# Side-chain replacements in a minibinder against archaeal ribosomal protein S8

The surface that the binder covers on archaeal 30S ribosomal protein S8 centres on a helix whose face mixes hydrophobic and charged residues. A strand borders it on one side, and on the other lie a leucine-rich stretch and a second charged helix.

Target sequence: MSQDIVADGLNQIMNANRVEKKKVVIKRYSKVLIGLLEMMREKGHIDYKVYDKKRLLEVEIKKLNFCKAVKPRYFVKVKDINKYLRRFLPSRNFGTLVISTNLGLLDHQEAYEKNSGGSIIAYFY

Starting binder, 64 residues: PDPAIQRFAVRLKRHLKERGLTNRDRADFVAIYLIGRFLRETGRDYSRAASMRVLAENRPLVAQ

This is the structural model for those sequences.
């Protein structure tokens, strides 16, 4: 079990959320974790700020029901995305499935629009 | 030069600064994602190549 910065970061956020804490400090972060946090910020779930000199990432939890990294990172074709939406999300119109593609991080709607499959890395709602 | 892209690049620079994204690799990763969203929402070519071109062409506005 080497570093899984994304899984550890999302677990820290969920652990804080579960006990109704509004702020969490994360000391291991990567561009992929920050990219996920930017998606979550755009969807209104959290806010974040990086303090590189202090080597910490501060996350403020706003409205978040759940977030989790997907392990293993299943590769999915565009046609199969709906199967994974049903597996991971509470309903097909609620929540976000994040797919890592050669085009970067996409949510499931963007993956459909770009006709791009990839590896499922996380979901949140 | 496209004035809508220039105005977006100024907003993007402010956003990255507000998020504390001073590391170039992390800032570029977020920037490419946000540029892609902007290009898509404005009906432009939003391929990764197009997003990377916008980043490269506007780096002084974005990376300051």
């Amino acid at each position: 079990m080497s570093q899984d910065i994304v899984a550890d970061g999302l677990n820290q956020i969920m652990n804080a959320n579960r006990v109704e804490k509004k702020k969490v400090v994360i000391k291991r972060y990567s561009k992929v974790l920050i990219g996920l946090l930017e998606m979550m910020r755009e969807k209104g779930h959290i806010d974040y700020k990086v303090y590189d000199k202090k080597r910490l990432l501060e996350v403020e939890i706003k409205k978040l029901n759940f977030c989790k990294a997907v392990k293993p990172r299943y590769f999915v074709k565009v046609k199969d995305i709906n199967k994974y939406l049903r597996r991971f999300l509470p309903s097909r119109n609620f929540g976000t499935l994040v797919i890592s593609t050669n085009l970067g991080l996409l949510d499931h709607q963007e993956a459909y629009e770009k006709n791009s499959g990839g590896s499922i890395i996380a979901y949140f709602y | 030069p496209d004035p809508a892209i220039q105005r977006f690049a100024v907003r993007l620079k402010r956003h990255l600064k507000e998020r504390g994204l001073t590391n170039r690799d992390r800032a570029d990763f977020v920037a490419i994602y946000l540029i892609g969203r902007f290009l898509r929402e404005t009906g432009r070519d939003y391929s990764r190549a197009a997003s990377m071109r916008v980043l490269a062409e506007n780096r002084p506005l974005v990376a300051q």

The binder's second helix lies against the central target helix, with binder F29 near target V32 and G35, and binder Y33 and R37 reaching target E42. The end of binder helix 1 and the loop after it meet the target from D47 to D52.

All structures and binding changes here are a computational model's predictions, not experimental observations. Each trial makes replacements in the incumbent, the best design so far, and is compared with it. Replacements always name binder positions.

## Trial 1: Y46D

The replacement under test is Y46D, and predicted binding improves. In the loop after helix 2, the tyrosine rests against target K114 and makes a backbone hydrogen bond to it. Aspartate forms a salt bridge with that lysine instead. Binder R40 loses its bridge to target E113, and binder R48 leaves target L103, so the new charge pair seems to outweigh those losses. Y46D is carried forward.

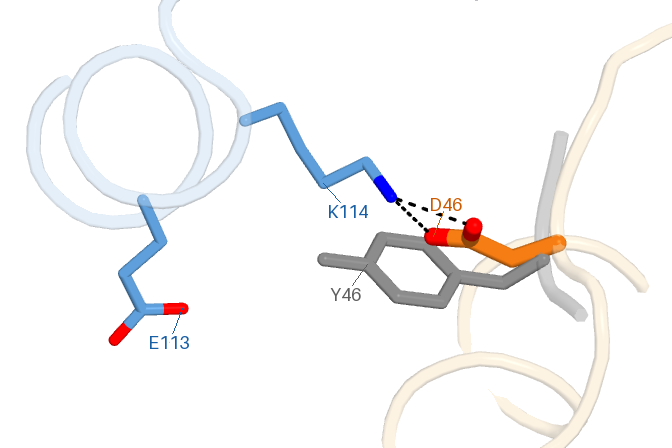
Y46D beside target E113 and K114, with the old side chain in gray, the new one in orange and target residues in blue. Each close-up shows one of several predicted models, with close polar atoms joined by dashes; some don't hold up in repeat predictions, and the text doesn't count them.

## Trial 2: G20Y

When you put G20Y into the binder, predicted affinity falls sharply. The glycine, in the loop after helix 1, only grazes target K49, V50 and D52. The variant cannot be placed reliably, leaving no new contacts to read. The loop may need glycine's backbone freedom or its small size beside the target strand. The incumbent stays.

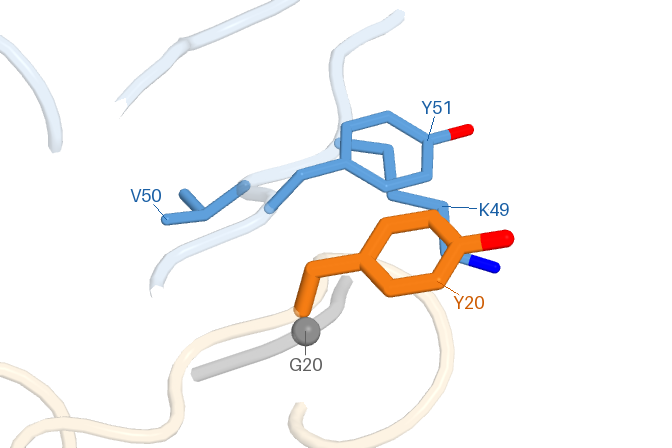
G20Y laid onto the earlier design's pose, near target K49, V50 and Y51.

## Trial 3: R19F

Against the incumbent, the R19F variant is predicted to bind far more weakly. At the end of helix 1, arginine forms a salt bridge with target D47, lies against target Y48 and hydrogen-bonds to its backbone, while its own backbone pairs with that of target V50. Phenylalanine keeps no stable contact, and the binder docks differently. A ring with no hydrogen-bond donor probably cannot secure this strand. R19 is retained.

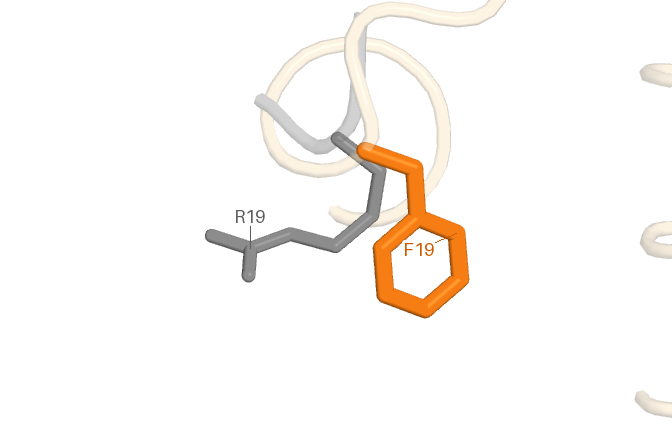
R19F with the old binder laid onto the new pose, and no target residue near enough to draw.

## Trial 4: N23F+R26V

Here the pair is N23F+R26V, and computed binding worsens greatly. Binder N23, in the loop, only brushes target D52. Binder R26, in helix 2, bridges to D52 and lies along target Y29, S30, K31 and I34. The variant has no trustworthy pose. An aromatic ring may disturb the loop, or β-branched valine may unsettle the helix, but the effects cannot be separated. Neither is kept.

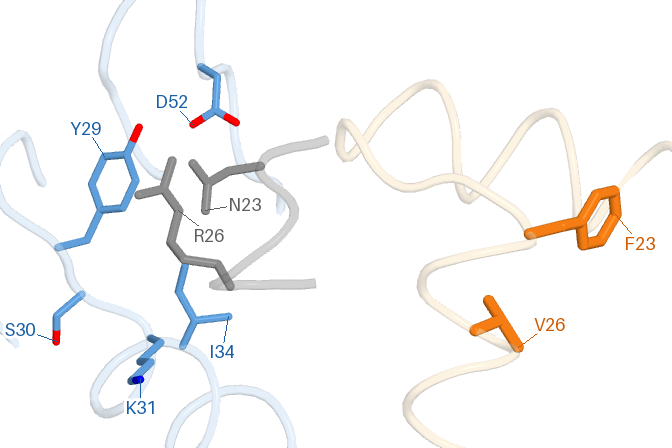
N23F+R26V laid onto the earlier design's pose, with target Y29, S30, K31, I34 and D52.

## Trial 5: K13A

With K13A in the binder, expected affinity holds about level. Neither lysine nor alanine makes a lasting target contact from this helix 1 position, which plausibly explains the indifference. The incumbent keeps K13.

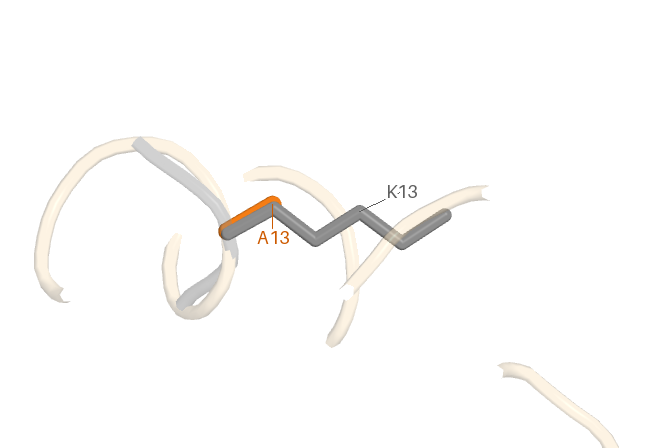
K13A, with no target residue close enough to draw.

## Trial 6: F29Y+D46S

So, F29Y+D46S versus the incumbent: the variant binds much more weakly in the model. Binder F29 sits against target K31, V32, G35 and L105, and tyrosine keeps these except V32. Serine at binder position 46 trades the salt bridge with target K114 for a backbone hydrogen bond. Losing that charge pair may hurt, as may putting a hydroxyl into a largely nonpolar patch, though the modest contact changes do not fully explain so large a drop. Both are discarded.

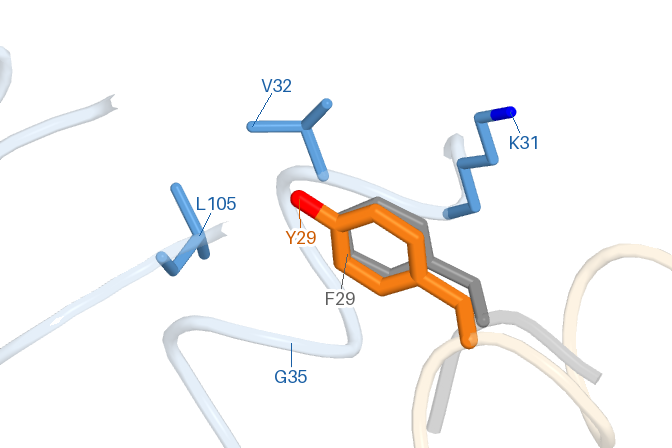
F29Y among target K31, V32, G35 and L105.

## Trial 7: R37K+D46T

This trial concerns R37K+D46T, and predicted binding worsens severely. In the incumbent, R37 on helix 2 bridges target E42 and E110, and D46 pairs with target K114. Neither new residue holds a steady contact, and the pose changes. Lysine keeps the charge but lacks the broad guanidinium group that may be needed to span both glutamates, while threonine has no charge to offer K114. Either could be responsible, and the incumbent stands.

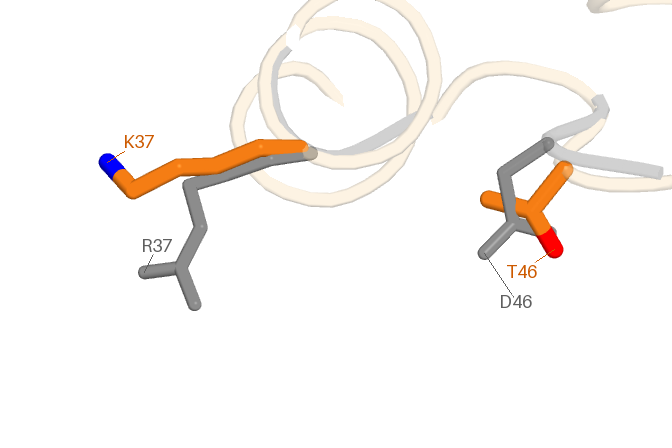
R37K+D46T with the old binder laid onto the new pose, and no target residue within drawing range.

## Trial 8: G36R+N58H

When you introduce G36R+N58H, predicted affinity rises. The glycine in helix 2 has no stable target contact, whereas arginine forms a salt bridge with target E110 and hydrogen-bonds to the backbone of target L103 and L105. Binder R40 also regains target E113. Position 58, in helix 3, stays off the interface. The contacts point to R36 as the likelier cause, although it is not tested alone. Both replacements are carried forward.

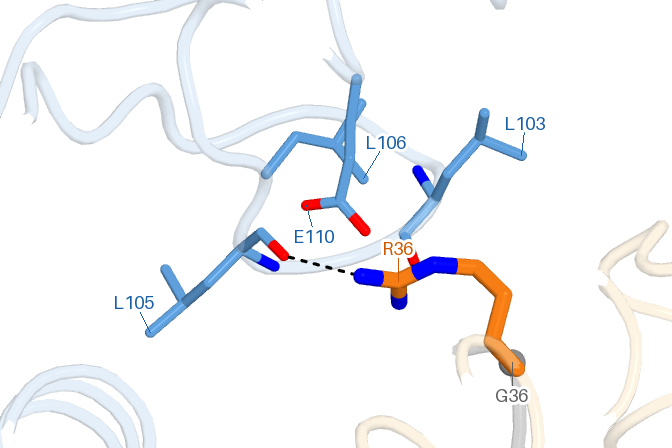
G36R with target L103, L105, L106 and E110.

## Trial 9: R26E+S51V

Set against the incumbent, R26E+S51V is predicted to bind more tightly. Glutamate still leans on target K31 and I34, but leaves target Y29 and puts a like charge near target D52, where arginine had a salt bridge. Binder D25 also loses its bridge to K31.

Position 51 has no steady target contact before or after, but its helix 3 neighbour R48 now touches target L103 and hydrogen-bonds to the backbone of target N102. Valine might help seat that helix, yet the contacts do not clearly explain the gain. Both replacements join the incumbent.

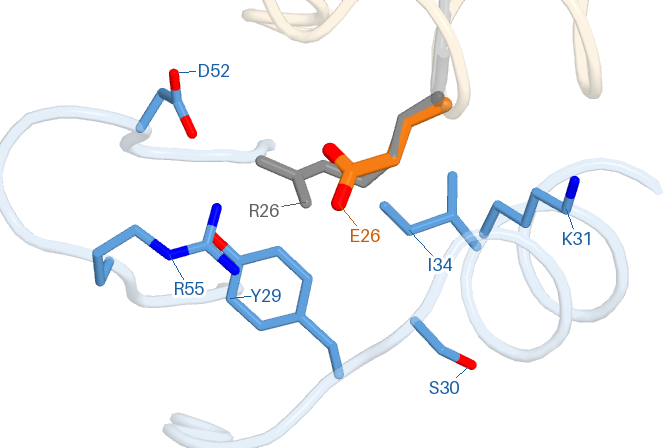
R26E with target Y29, S30, K31, I34, D52 and R55.

## Trial 10: E18G+R19H

For E18G+R19H, computed binding is roughly unchanged. Binder E18, in helix 1, hardly reaches target K49, and glycine makes a backbone hydrogen bond to it. Histidine gives up the salt bridge with target D47 but preserves the contacts with target Y48 and V50. That grip on the strand may matter more than the charge, unless the new bond is compensating. The incumbent stays.

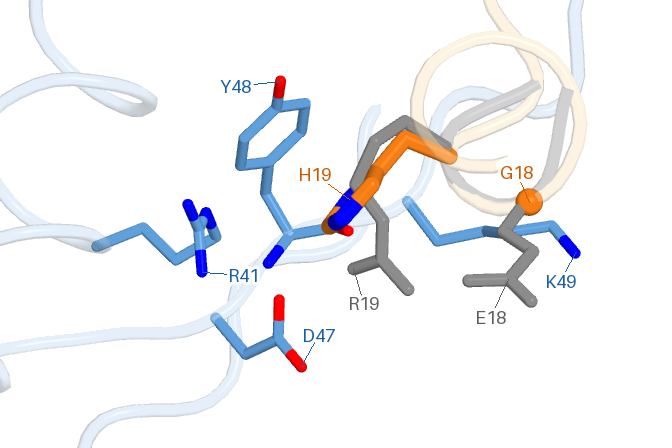
E18G+R19H near target R41, D47, Y48 and K49.

## Trial 11: Q6E

Putting Q6E into the binder leaves predicted affinity about where it was. This helix 1 position has no persistent target contact with either side chain. Binder R40 picks up a bridge to target E110 without evident benefit. Q6E is not adopted.

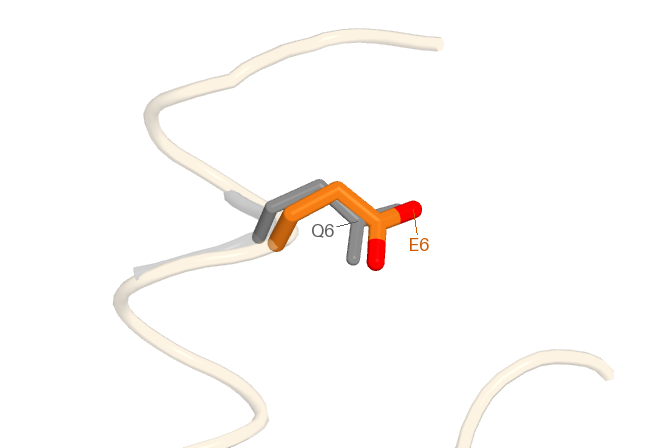
Q6E, with no target residue near enough to be shown.

## Trial 12: E18D+Y33R

So, E18D+Y33R versus the incumbent: they are expected to bind about equally. Either acid at position 18 only skims target K49. Binder Y33 lies against target E38, M39 and E42, hydrogen-bonding to the last. Arginine keeps M39 and E42, bridges to target E42 and E110, and bonds to the backbone of target L105, but both it and binder L34 lose touch with E38. The polar gains may simply offset the lost packing. Neither replacement is kept.

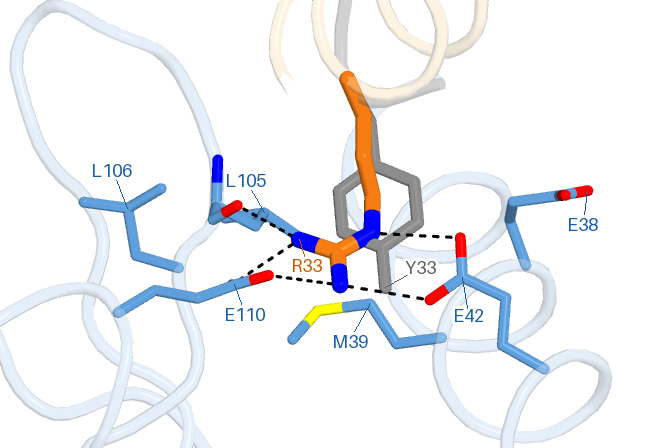
Y33R with target E38, M39, E42, L105, L106 and E110.

## Trial 13: R19K+F29V

The subject here is R19K+F29V, and modelled binding holds about steady. Lysine reproduces arginine's contacts with target D47, Y48 and V50, though close to the like charge of target R41. Valine retains only target K31 from the patch that F29 covers. Meanwhile binder E26 gains target Y29, and binder R36 bonds to the backbone of target L105. Filling the patch appears dispensable, at least with these adjustments. The incumbent is unchanged.

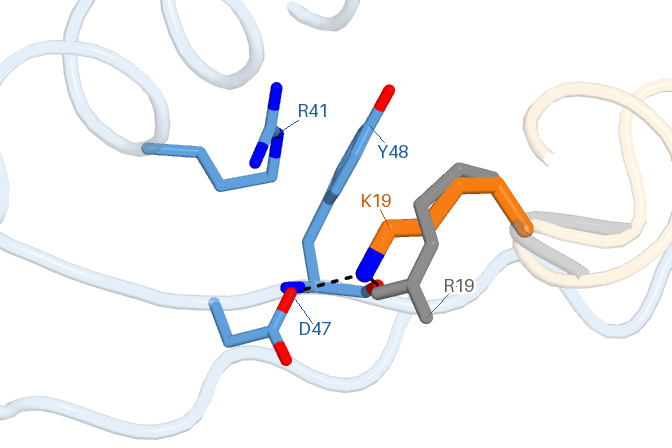
R19K beside target R41, D47 and Y48.

## Trial 14: G20E+I32R

When G20E+I32R goes into the binder, predicted affinity falls. Where glycine only grazes the target, glutamate lies against target K49 and forms a salt bridge with it. In helix 2, arginine loses isoleucine's faint touch on target L103. Binder R48 also leaves L103, binder R19 comes near target R41, and binder R40 gains target E110. The new bridges may be too little to repay losing the loop glycine or the packing at L103. Both replacements are dropped.

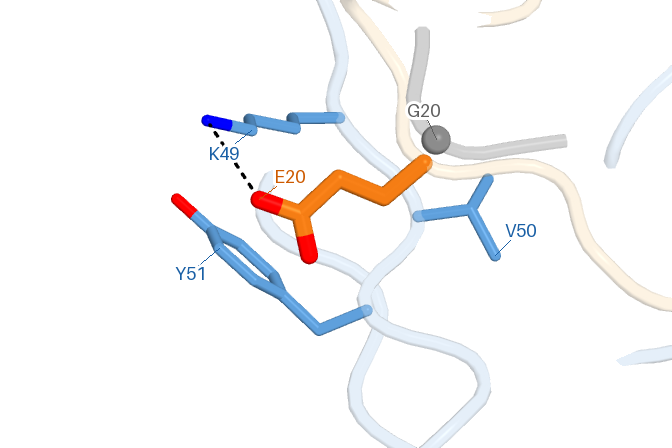
G20E beside target K49, V50 and Y51.

## Trial 15: E26D+R40H

Compared with the incumbent, E26D+R40H is predicted to bind about the same. Aspartate keeps glutamate's contacts with target K31 and I34, and remains near target D52. In helix 2, histidine turns the salt bridge with target E113 into a hydrogen bond. Binder N23 adds a backbone hydrogen bond to D52, and binder D46 settles against target K114. Both replaced positions keep their partners, which probably explains the tie. The incumbent remains.

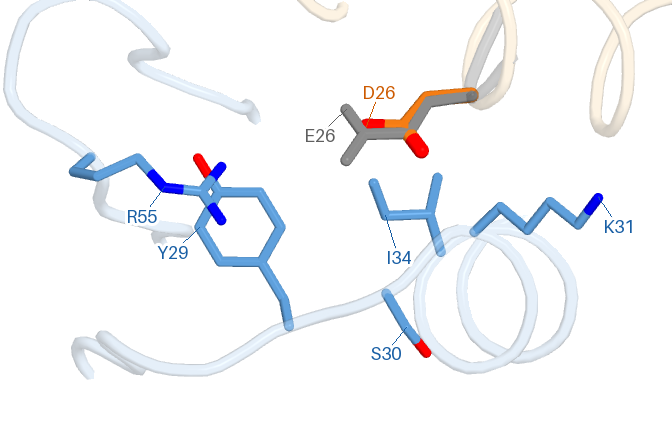
E26D with target Y29, S30, K31, I34 and R55.

## Trial 16: F29Y+R37F

The pair examined is F29Y+R37F, and predicted binding worsens greatly. No reliable pose emerges, so only the old contacts offer clues. Phenylalanine cannot replace the bridges from binder R37 to target E42 and E110, and tyrosine again adds a hydroxyl where F29 meets target V32 and L105. Either or both could cause the drop, and neither is kept.

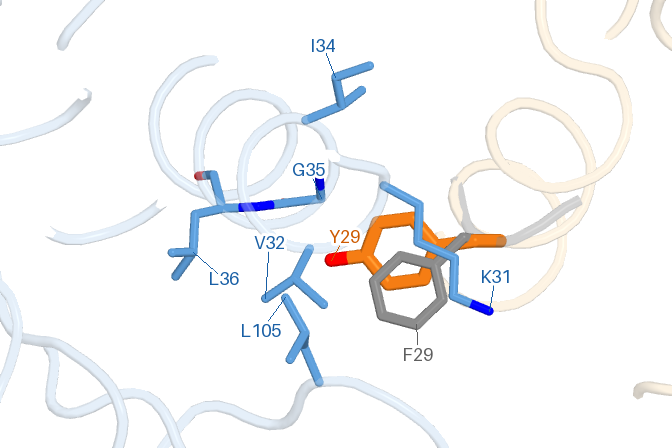
F29Y laid onto the earlier design's pose, with target K31, V32, I34, G35, L36 and L105.

## The resulting design

The best design overall comes from trial 9 and carries R26E+G36R+Y46D+S51V+N58H. It is predicted to bind far better than the start, and its interface is modelled with confidence.

Final sequence: PDPAIQRFAVRLKRHLKERGLTNRDEADFVAIYLIRRFLRETGRDDSRAAVMRVLAEHRPLVAQ

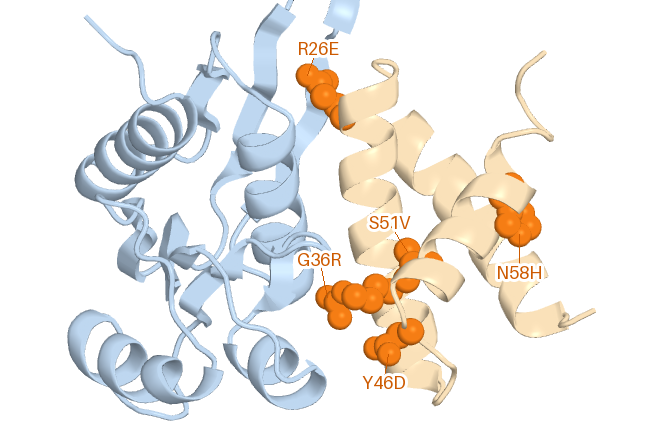
The whole final complex, with the target pale blue, the binder pale orange and side chains that differ from the start as orange spheres.

## What this target wants from a binder

The predictions favor basic side chains on helix 2 facing target E42, E110 and E113, together with an acid at binder position 46 for target K114. Arginine suits binder positions 36 and 37. In paired replacements, position 40 also accepts histidine, and position 33 accepts arginine in place of tyrosine.

At the target strand, they favor a hydrogen-bond donor at binder position 19 that preserves the contacts with target Y48 and V50. Arginine serves, as do lysine and histidine in the pairs tried, with glycine next door at position 20.

On the central target helix, they favor a nonpolar residue at binder position 29, where valine can apparently stand in for phenylalanine, and they accept either acid at position 26. Binder H15, L21, T22, V30, L34 and R48 also contribute contacts but are never varied.

The predictions argue against phenylalanine at binder position 19 and tyrosine at 20. On the less direct evidence of pairs, they also discourage tyrosine at 29, giving up R37 or D46, and the combinations N23F+R26V and G20E+I32R. An added salt bridge does not by itself ensure better predicted binding, so it has to be weighed against the packing and backbone geometry it may disturb.